# Fitting an antibody to an acidic patch on SUMO-2

How do you get a protein to grip a surface that is already comfortable in water? That was the problem posed by this site on mouse small ubiquitin-related modifier 2, or SUMO-2. Its loops and short stretch of helix were crowded with carboxylates and offered little hydrophobic surface, and burying a carboxylate means paying for the water it loses.

Here is the target: MADEKPKEGVKTENNDHINLKVAGQDGSVVQFKIKRHTPLSKLMKAYCERQGLSMRQIRFRFDGQPINETDTPAQLEMEDEDTIDVFQQQTGG

And here is the starting antibody Fv: VH: QITLKESGPTLVKPTQTLTLTCSFSGFSLTEPGARVGWIRQPPGKALEWLALIRSDKPPVHTTSLKTRLTISKDTSKNQVVLTMTNMDPVDTATYYCARMPPQKWINENNQEIWGQGTTVTVSS VL: ELVLTQPPSVSAAPGQKVTISCSGSSSSSVLDPVSWYQQLPGTAPKLLIYDNNKRPSGIPDRFSGSKSGTSATLGITGLQTGDEADYYCGTRDGSTSTHVFGGGTELTVL

Predicted structure:
Amino acid sequence: MADEKPKEGVKTENNDHINLKVAGQDGSVVQFKIKRHTPLSKLMKAYCERQGLSMRQIRFRFDGQPINETDTPAQLEMEDEDTIDVFQQQTGG
Amino acid sequence: QITLKESGPTLVKPTQTLTLTCSFSGFSLTEPGARVGWIRQPPGKALEWLALIRSDKPPVHTTSLKTRLTISKDTSKNQVVLTMTNMDPVDTATYYCARMPPQKWINENNQEIWGQGTTVTVSS
Amino acid sequence: ELVLTQPPSVSAAPGQKVTISCSGSSSSSVLDPVSWYQQLPGTAPKLLIYDNNKRPSGIPDRFSGSKSGTSATLGITGLQTGDEADYYCGTRDGSTSTHVFGGGTELTVL
């Protein structure tokens, strides 16, 4: 069935990108657009730069699991508008 | 022990709506990353993925059947329900539900598990 | 729309090795992650390989997976008559957030 055929304006839509939300514990949300096969480390670094944080201060999780620096949105099977959660790293020493 | 079981009618007439229930145990859709999918297989033919549901997002449906499929959940009953409208003899198949977590996180305690399947015949 | 192509059938004698290919429909279609399923006659499919090359518990190491960009390969060594089954590859189509299976490969052990 083709009854949901997209409008002509979406034929140039870049389908290799995904929109992701990064949610802080303070309730803040920052949005990023990233290619599905690009390492999420790029998003994590951009978030830290934008928020004035270091990678040592925080941890990133998706679906309750830690995100490794080489993981990509495709490998984690992320959908558009999925949320990455940010938590403070324990740094008592 | 994770198990899933499909239930519903085994015979449906053309144009009728099929409703199948996936009842599962050993996990909950409220768990992070929990996902339940539906797959079908016509006799002698290949597997066809139909839909996937997770607790915190709208369902995803295969593009070709999107207008005919509805998938819903009842988290308190550990059930997922697939509804397919306007059934046709070509929709005769064995229908499976499966727990399908993201592959990166599959392990001994987070497994992909399929039901045994239920065969649905669409005939006058 | 991503289509996964597999050979319709392969065969080999017991003890031998076979490979089963899975090719994406476009040279730009990166397959990631790739899974493989074994379907014995009259049974539900069973996950054989996940995340390109990993085996679930209970799957012997004579089953292996690999991928290279737009294609993937299942390898089976030491073929046994009990390996006679249909084999399917699967991957996620990220552009539509859907999943796709290959057409399946019938393995005959002669």

Every structure and binding outcome that follows was computed, and none was measured. I'll mark antibody residues VH or VL, numbered sequentially along each chain; residues without that mark belong to the target. Each mutant was made from, and compared with, the current lead, which at first was the starting design.

## Mutant 1

Once VL V30G and VL G94S were introduced, the antibody became a weaker predicted binder. VL Val30 had rested against His37, and glycine lost that contact. VL Ser94 kept the backbone hydrogen bond to Arg36 and added packing against Ala74. Farther away, VH Arg54 lost its salt bridge to Glu79, so the cost may not have been purely local.

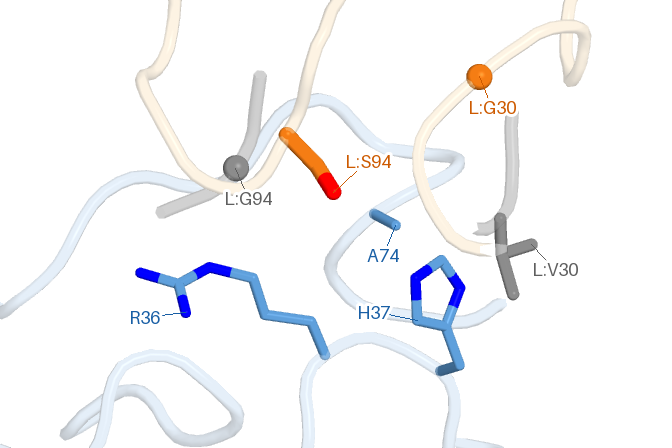
VL G94S and VL V30G near Arg36, His37 and Ala74, with old side chains gray, new ones orange and target residues blue. Throughout, dashed lines are the polar contacts of just the one model drawn; the description keeps to bonds found in a majority of the models.

## Mutant 2

What was modeled here was VH K104W with VH W105Y, and it appeared to impair binding severely. VH Lys104 had leaned on Leu76, while VH Trp105 had covered Phe62, Asp63, Gln65 and Leu76. No reliable pose emerged, so I can only suggest that rearranging this much bulk spoiled the loop's fit.

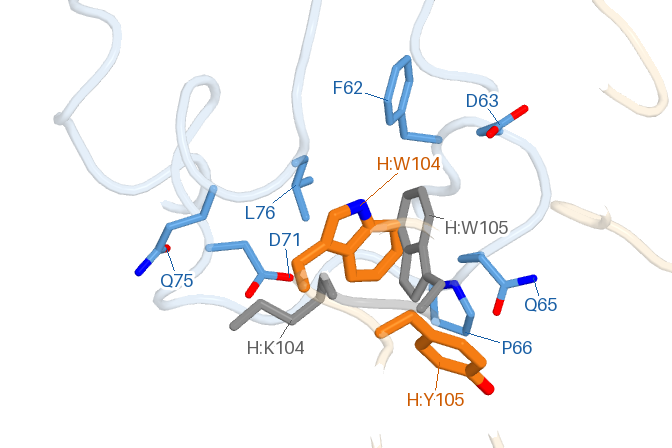
VH K104W and VH W105Y beside Phe62, Asp63, Gln65 and Leu76.

## Mutant 3

Predicted binding strength for the variant with VH P58S, VH Q103S, VL V30I and VL R92W seemed lower than for the current lead. VH Ser103 preserved the backbone hydrogen bond to Glu77, VL Ile30 still met His37, and VH Ser58 only grazed the target. VL Trp92 lay against Glu77 but lacked the arginine's hydrogen bond to the Met78 backbone, one plausible source of the loss.

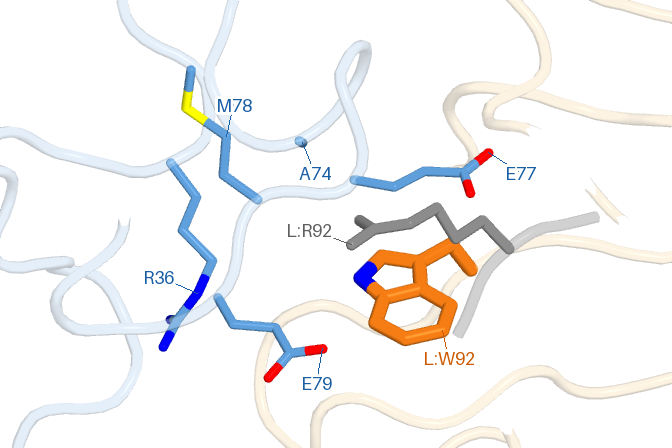
VL R92W among Arg36, Glu77, Met78 and Glu79.

## Mutant 4

Computed affinity following VH R35Y, VH R54H and VL R92L turned out far lower. VH Arg35 had paired with Asp63, VH Arg54 with Glu79 and Asp82, and VL Arg92 had lain along Glu77. The mutant could not be placed with confidence. Stripping so much positive charge from opposite an acidic surface was a likely cause.

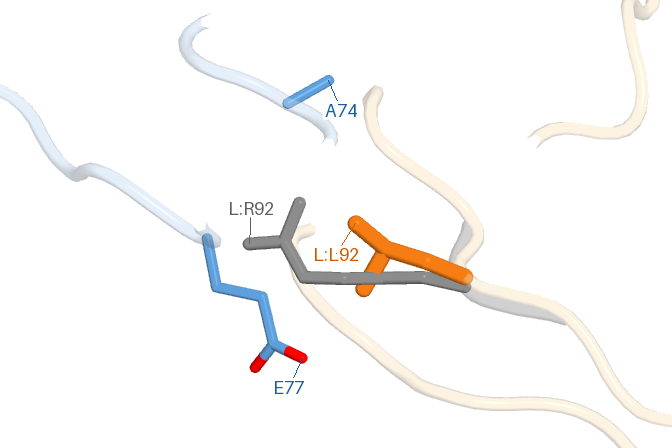
VL R92L near Ala74 and Glu77, with the old binder laid onto the new pose.

## Mutant 5

For VH G33D, K57H, K104N and W105L, the predicted call was much worse. These mutations put a carboxylate where glycine had skimmed Asp63, removed the lysine paired with Asp82, and shrank the side chains over Leu76. Repulsion and poorer packing were both plausible, but the pose was too uncertain to check.

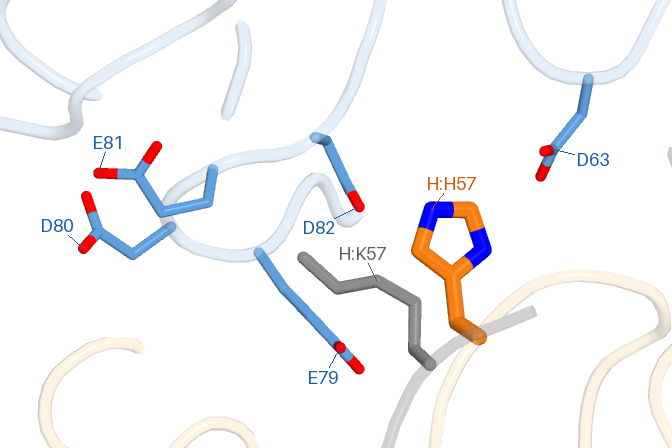
VH K57H near Asp63, Glu79, Asp80 and Asp82.

## Mutant 6

Once VH W105I, VL P33Y and VL H99R were introduced, the antibody was predicted to bind neither more tightly nor more weakly. VH Ile105 kept Asp63 and Gln65 but no longer reached Phe62 or Leu76. Meanwhile, Glu77 gained a hydrogen bond from VL Tyr33 and a salt bridge from VL Arg99. Polar gains may have offset lost hydrophobic packing, and the lead stayed as it was.

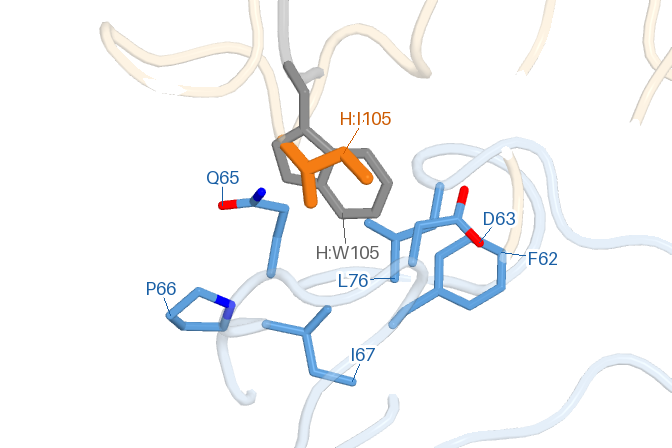
VH W105I with Phe62, Asp63, Gln65 and Leu76.

## Mutant 7

Modeled next was VH L52H with VL S97R, which appeared to leave binding unaffected. VH His52 made a new hydrogen bond to Glu79, while VL Arg97 merely rested against that residue, as serine had. VH Arg35 switched its salt bridge from Asp63 to Glu79. Notice that adding an arginine beside a carboxylate did not guarantee that they would pair.

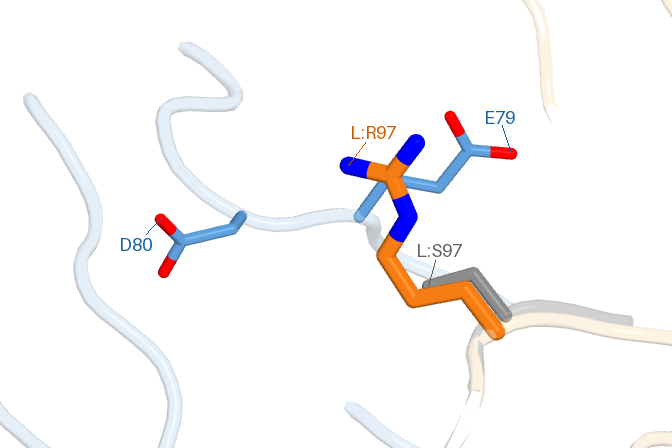
VL S97R beside Glu79 and Asp80.

## Mutant 8

Modeled binding strength with VH P32Q and VL R92H, G94W and S97N seemed level with the current lead. The pose shifted. VL Trp94 spread over Asn15, Asp16 and Arg36 and hydrogen-bonded to His37, VL Asn97 bonded to Glu79, and VH Gln32 stayed against Asp63. However, VL His92 lost the Met78 backbone, and the salt bridges from VH Arg35 to Asp63 and VH Arg54 to Asp82 disappeared. The trade looked roughly even.

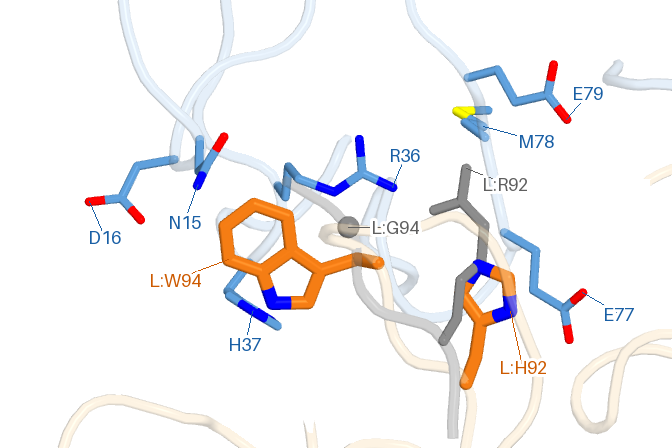
VL G94W and VL R92H with Asn15, Asp16, Arg36, His37 and Glu77.

## Mutant 9

Predicted affinity following VH P102A and VL D32I turned out far lower. VH Ala102 still touched Glu77, while VL Ile32 exchanged the aspartate's hydrogen bond to Gln75 for packing against Ala74 and Gln75. Covering a polar amide with hydrocarbon may have cost something, but these contacts did not explain so large a drop.

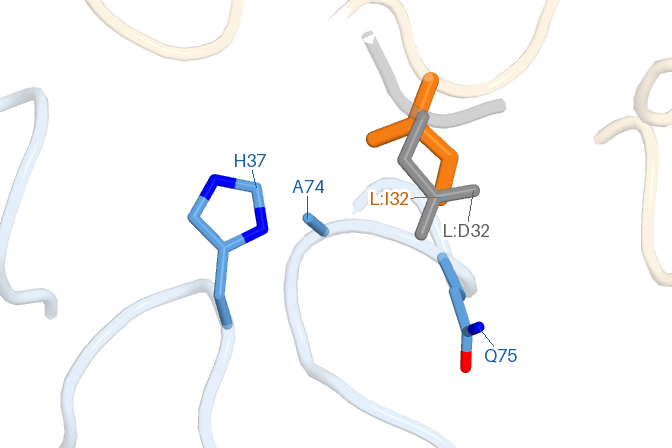
VL D32I near His37, Ala74 and Gln75.

## Mutant 10

For VH K57N with VL R92K, the computed verdict was much worse. VH Asn57 gave up the Asp82 salt bridge and hydrogen-bonded to Asp63 and the Thr83 backbone. VL Lys92 paired with Glu79, but VH Arg54 lost that partner, and VH Gln103 lost its backbone bond to Glu77. The new polar contacts apparently could not replace the old arrangement.

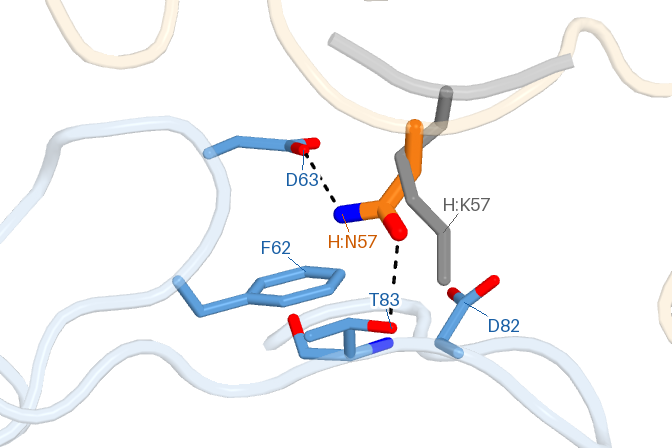
VH K57N near Asp63, Asp82 and Thr83, with the old binder superimposed on the new pose.

## Mutant 11

Once VH R35N and VL D32L went in, the antibody became a far weaker predicted binder. VH Arg35 had held Asp63 and the Glu77 backbone, and VL Asp32 had bonded to Gln75. Asparagine lacks arginine's reach and charge, and leucine's side chain cannot hydrogen-bond. Either could have mattered, and there was no trustworthy pose to consult.

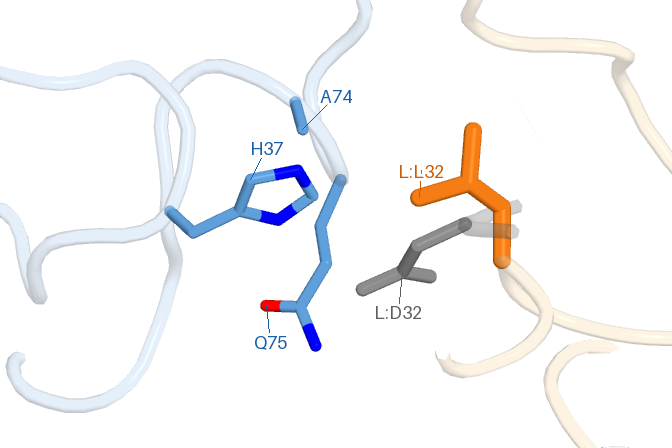
VL D32L beside His37, Ala74 and Gln75.

## Mutant 12

What was modeled this time was VH R35H, R54N and W105R with VL R92W, and it appeared to impair binding badly. The arginines facing Asp63, Glu77, Glu79 and Asp82 were gone, and no convincing complex emerged. A new arginine in place of the ring over Phe62 and Leu76 did not rescue it, suggesting that the placement of charge mattered.

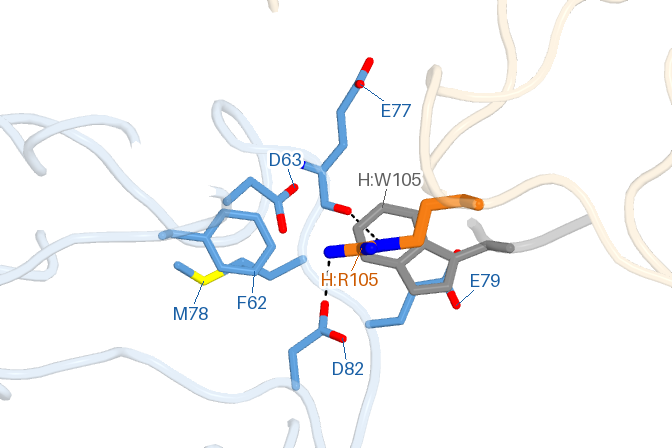
VH W105R with Phe62, Asp63, Glu77 and Glu79, the old binder overlaid on the new pose.

## Mutant 13

Predicted binding strength with VH P102R, VL V30S and VL G94S seemed higher than for the current lead, so this mutant took over. VH Pro102 had simply rested on Glu77. Arginine kept that contact, reached Phe62, formed a salt bridge with Asp63 and hydrogen-bonded to the backbone of Leu76 and Glu77. A guanidinium group can serve a carboxylate and backbone carbonyls at once, which probably suited this spot.

VL Ser94 bonded to Arg36, VL Ser30 only brushed His37, and VH Arg35 let go of Asp63. The new arginine offered the most persuasive explanation, although it was not tested alone.

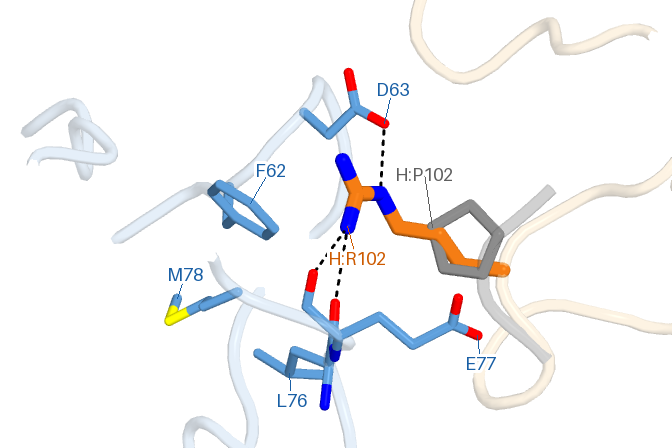
VH P102R among Phe62, Asp63, Leu76 and Glu77.

## Mutant 14

Computed affinity following VH K57H and VL S94Y turned out essentially unchanged, and neither was kept. VH His57 traded salt bridges with Glu79 and Asp82 for hydrogen bonds to Glu79 and the Asp80 backbone. VL Tyr94 settled against Arg36 and Ala74. VH Arg54 regained Asp82, perhaps cushioning the loss of the lysine.

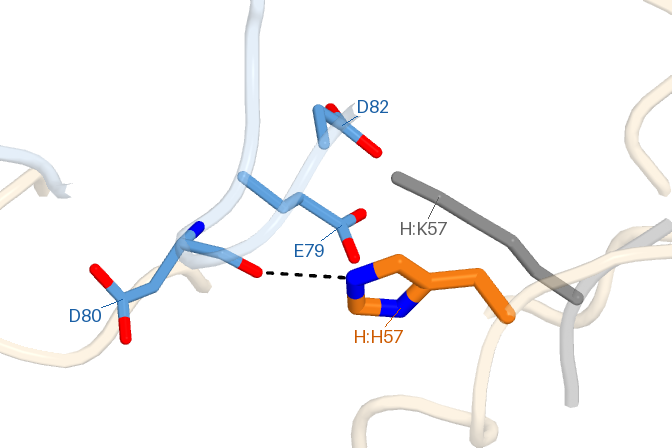
VH K57H beside Glu79, Asp80 and Asp82.

## Mutant 15

For VH P32Y, R35E and R102I with VL S30N, the predicted call was worse. VH Glu35 put negative charge beside Glu77, where arginine had made a salt bridge. VH Ile102 touched Leu76 and Glu77 but could neither bond to their backbone nor pair with Asp63. These losses probably outweighed the packing of VH Tyr32 on Asp63 and Gly64 and the hydrogen bond from VL Asn30 to His37.

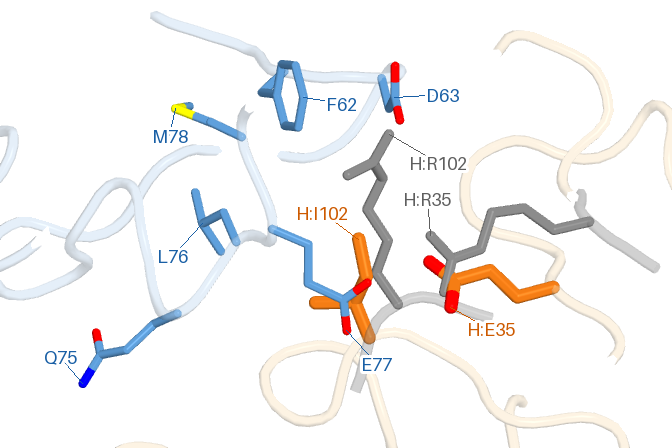
VH R102I and VH R35E with Phe62, Asp63, Leu76 and Glu77.

## Mutant 16

Once VH V60T and VL S30R were introduced, the antibody became a tighter predicted binder, and both were carried forward. VL Arg30 lay against His37, which serine had scarcely reached, and nearby VL Asp32 recovered its hydrogen bond to Gln75. VH Thr60 only skimmed Glu79, while VH Arg54 regained Asp82. The benefit may have come from several small adjustments.

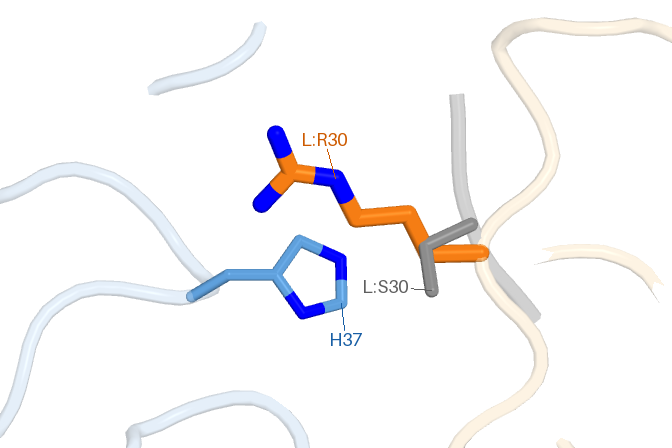
VL S30R next to His37.

## Mutant 17

Modeled here were VH W105F, Q111P and E112D with VL R30S, and they appeared to leave binding unaffected, so the lead stood. VH Phe105 covered Phe62, Gln65 and Leu76 just as tryptophan had, and VH positions 111 and 112 made no lasting target contact. VL Ser30 largely withdrew from His37, which cautions us against crediting the previous gain to VL Arg30 alone.

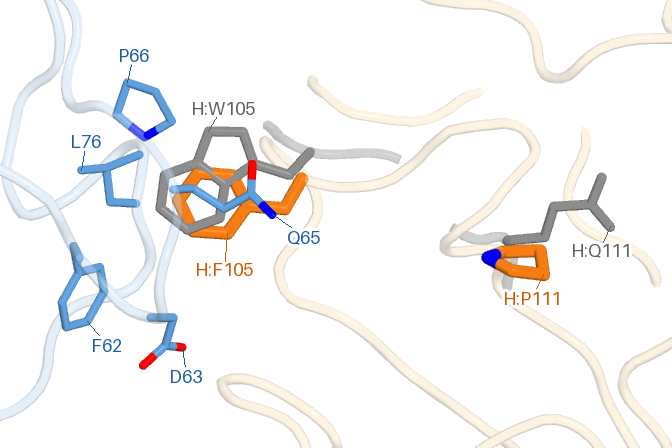
VH W105F and VH Q111P, shown with Phe62, Gln65 and Leu76.

## Mutant 18

Modeled binding strength with VH G33H, VH R54H and VL S94Y seemed far lower than for the current lead. VH His33 gained hydrogen bonds to Asp63 and Gln65, and VL Tyr94 lay on Arg36 and Ala74. But VH His54 hardly reached Glu79, where arginine had bridged Glu79 and Asp82. Since the tyrosine had been tolerated in mutant 14, I suspect those lost salt bridges, though VH His33 may have contributed.

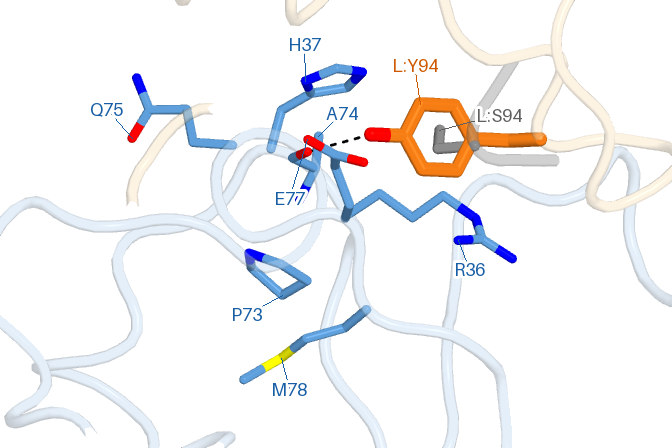
VL S94Y near Arg36, His37, Ala74 and Gln75.

## Mutant 19

Predicted affinity following VH T30S, P58K and W105F with VL H99Y turned out higher, making this the new lead. VL His99 had only grazed Glu77, whereas tyrosine packed against it and added a hydrogen bond. VH Phe105 preserved the contacts with Phe62, Gln65 and Leu76, and neither VH Ser30 nor VH Lys58 held the target steadily. The tyrosine's longer reach was the likeliest explanation, though the lysine's charge could have helped from a distance.

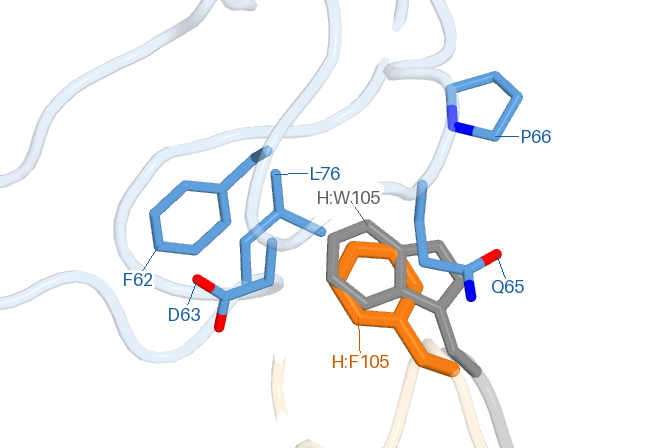
VH W105F against Phe62, Gln65 and Leu76.

## What this target wants

Mutant 19 was the best design overall, with far better predicted binding than the start. It carried VH T30S, P58K, V60T, P102R and W105F, together with VL V30R, G94S and H99Y.

Here is its sequence: VH: QITLKESGPTLVKPTQTLTLTCSFSGFSLSEPGARVGWIRQPPGKALEWLALIRSDKKPTHTTSLKTRLTISKDTSKNQVVLTMTNMDPVDTATYYCARMPRQKFINENNQEIWGQGTTVTVSS VL: ELVLTQPPSVSAAPGQKVTISCSGSSSSSRLDPVSWYQQLPGTAPKLLIYDNNKRPSGIPDRFSGSKSGTSATLGITGLQTGDEADYYCGTRDSSTSTYVFGGGTELTVL

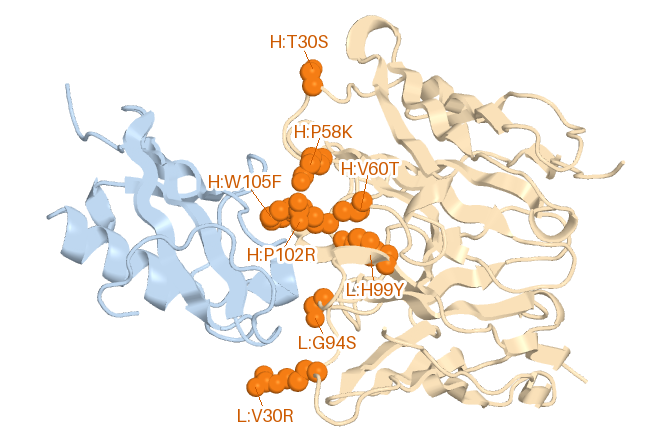
The whole final complex, with the target pale blue, the binder pale orange and side chains that differ from the start as orange spheres.

So what should you take away, remembering that these mutations always came in groups? The predictions favored long, positive side chains in particular places: VH Arg35 at Glu77, VH Arg54 between Glu79 and Asp82, VH Lys57 at Asp82, and VH Arg102 linking Asp63 to the backbone of Leu76 and Glu77. They also favored phenylalanine or tryptophan at VH 105 over Phe62 and Leu76, with VL Tyr99 bonding to Glu77 and VL Arg92 to the Met78 backbone. VL positions 30 and 94 accepted more varied chemistry.

The predictions argued against replacing VH Arg35 or VH Arg54, or making VL Asp32 hydrophobic, since every mutant that did so fell behind. New carboxylates facing Asp63 or Glu77 also appeared only in losing mutants. The favored designs kept the central arginines and added side chains that could reach the target's carboxylates and backbone.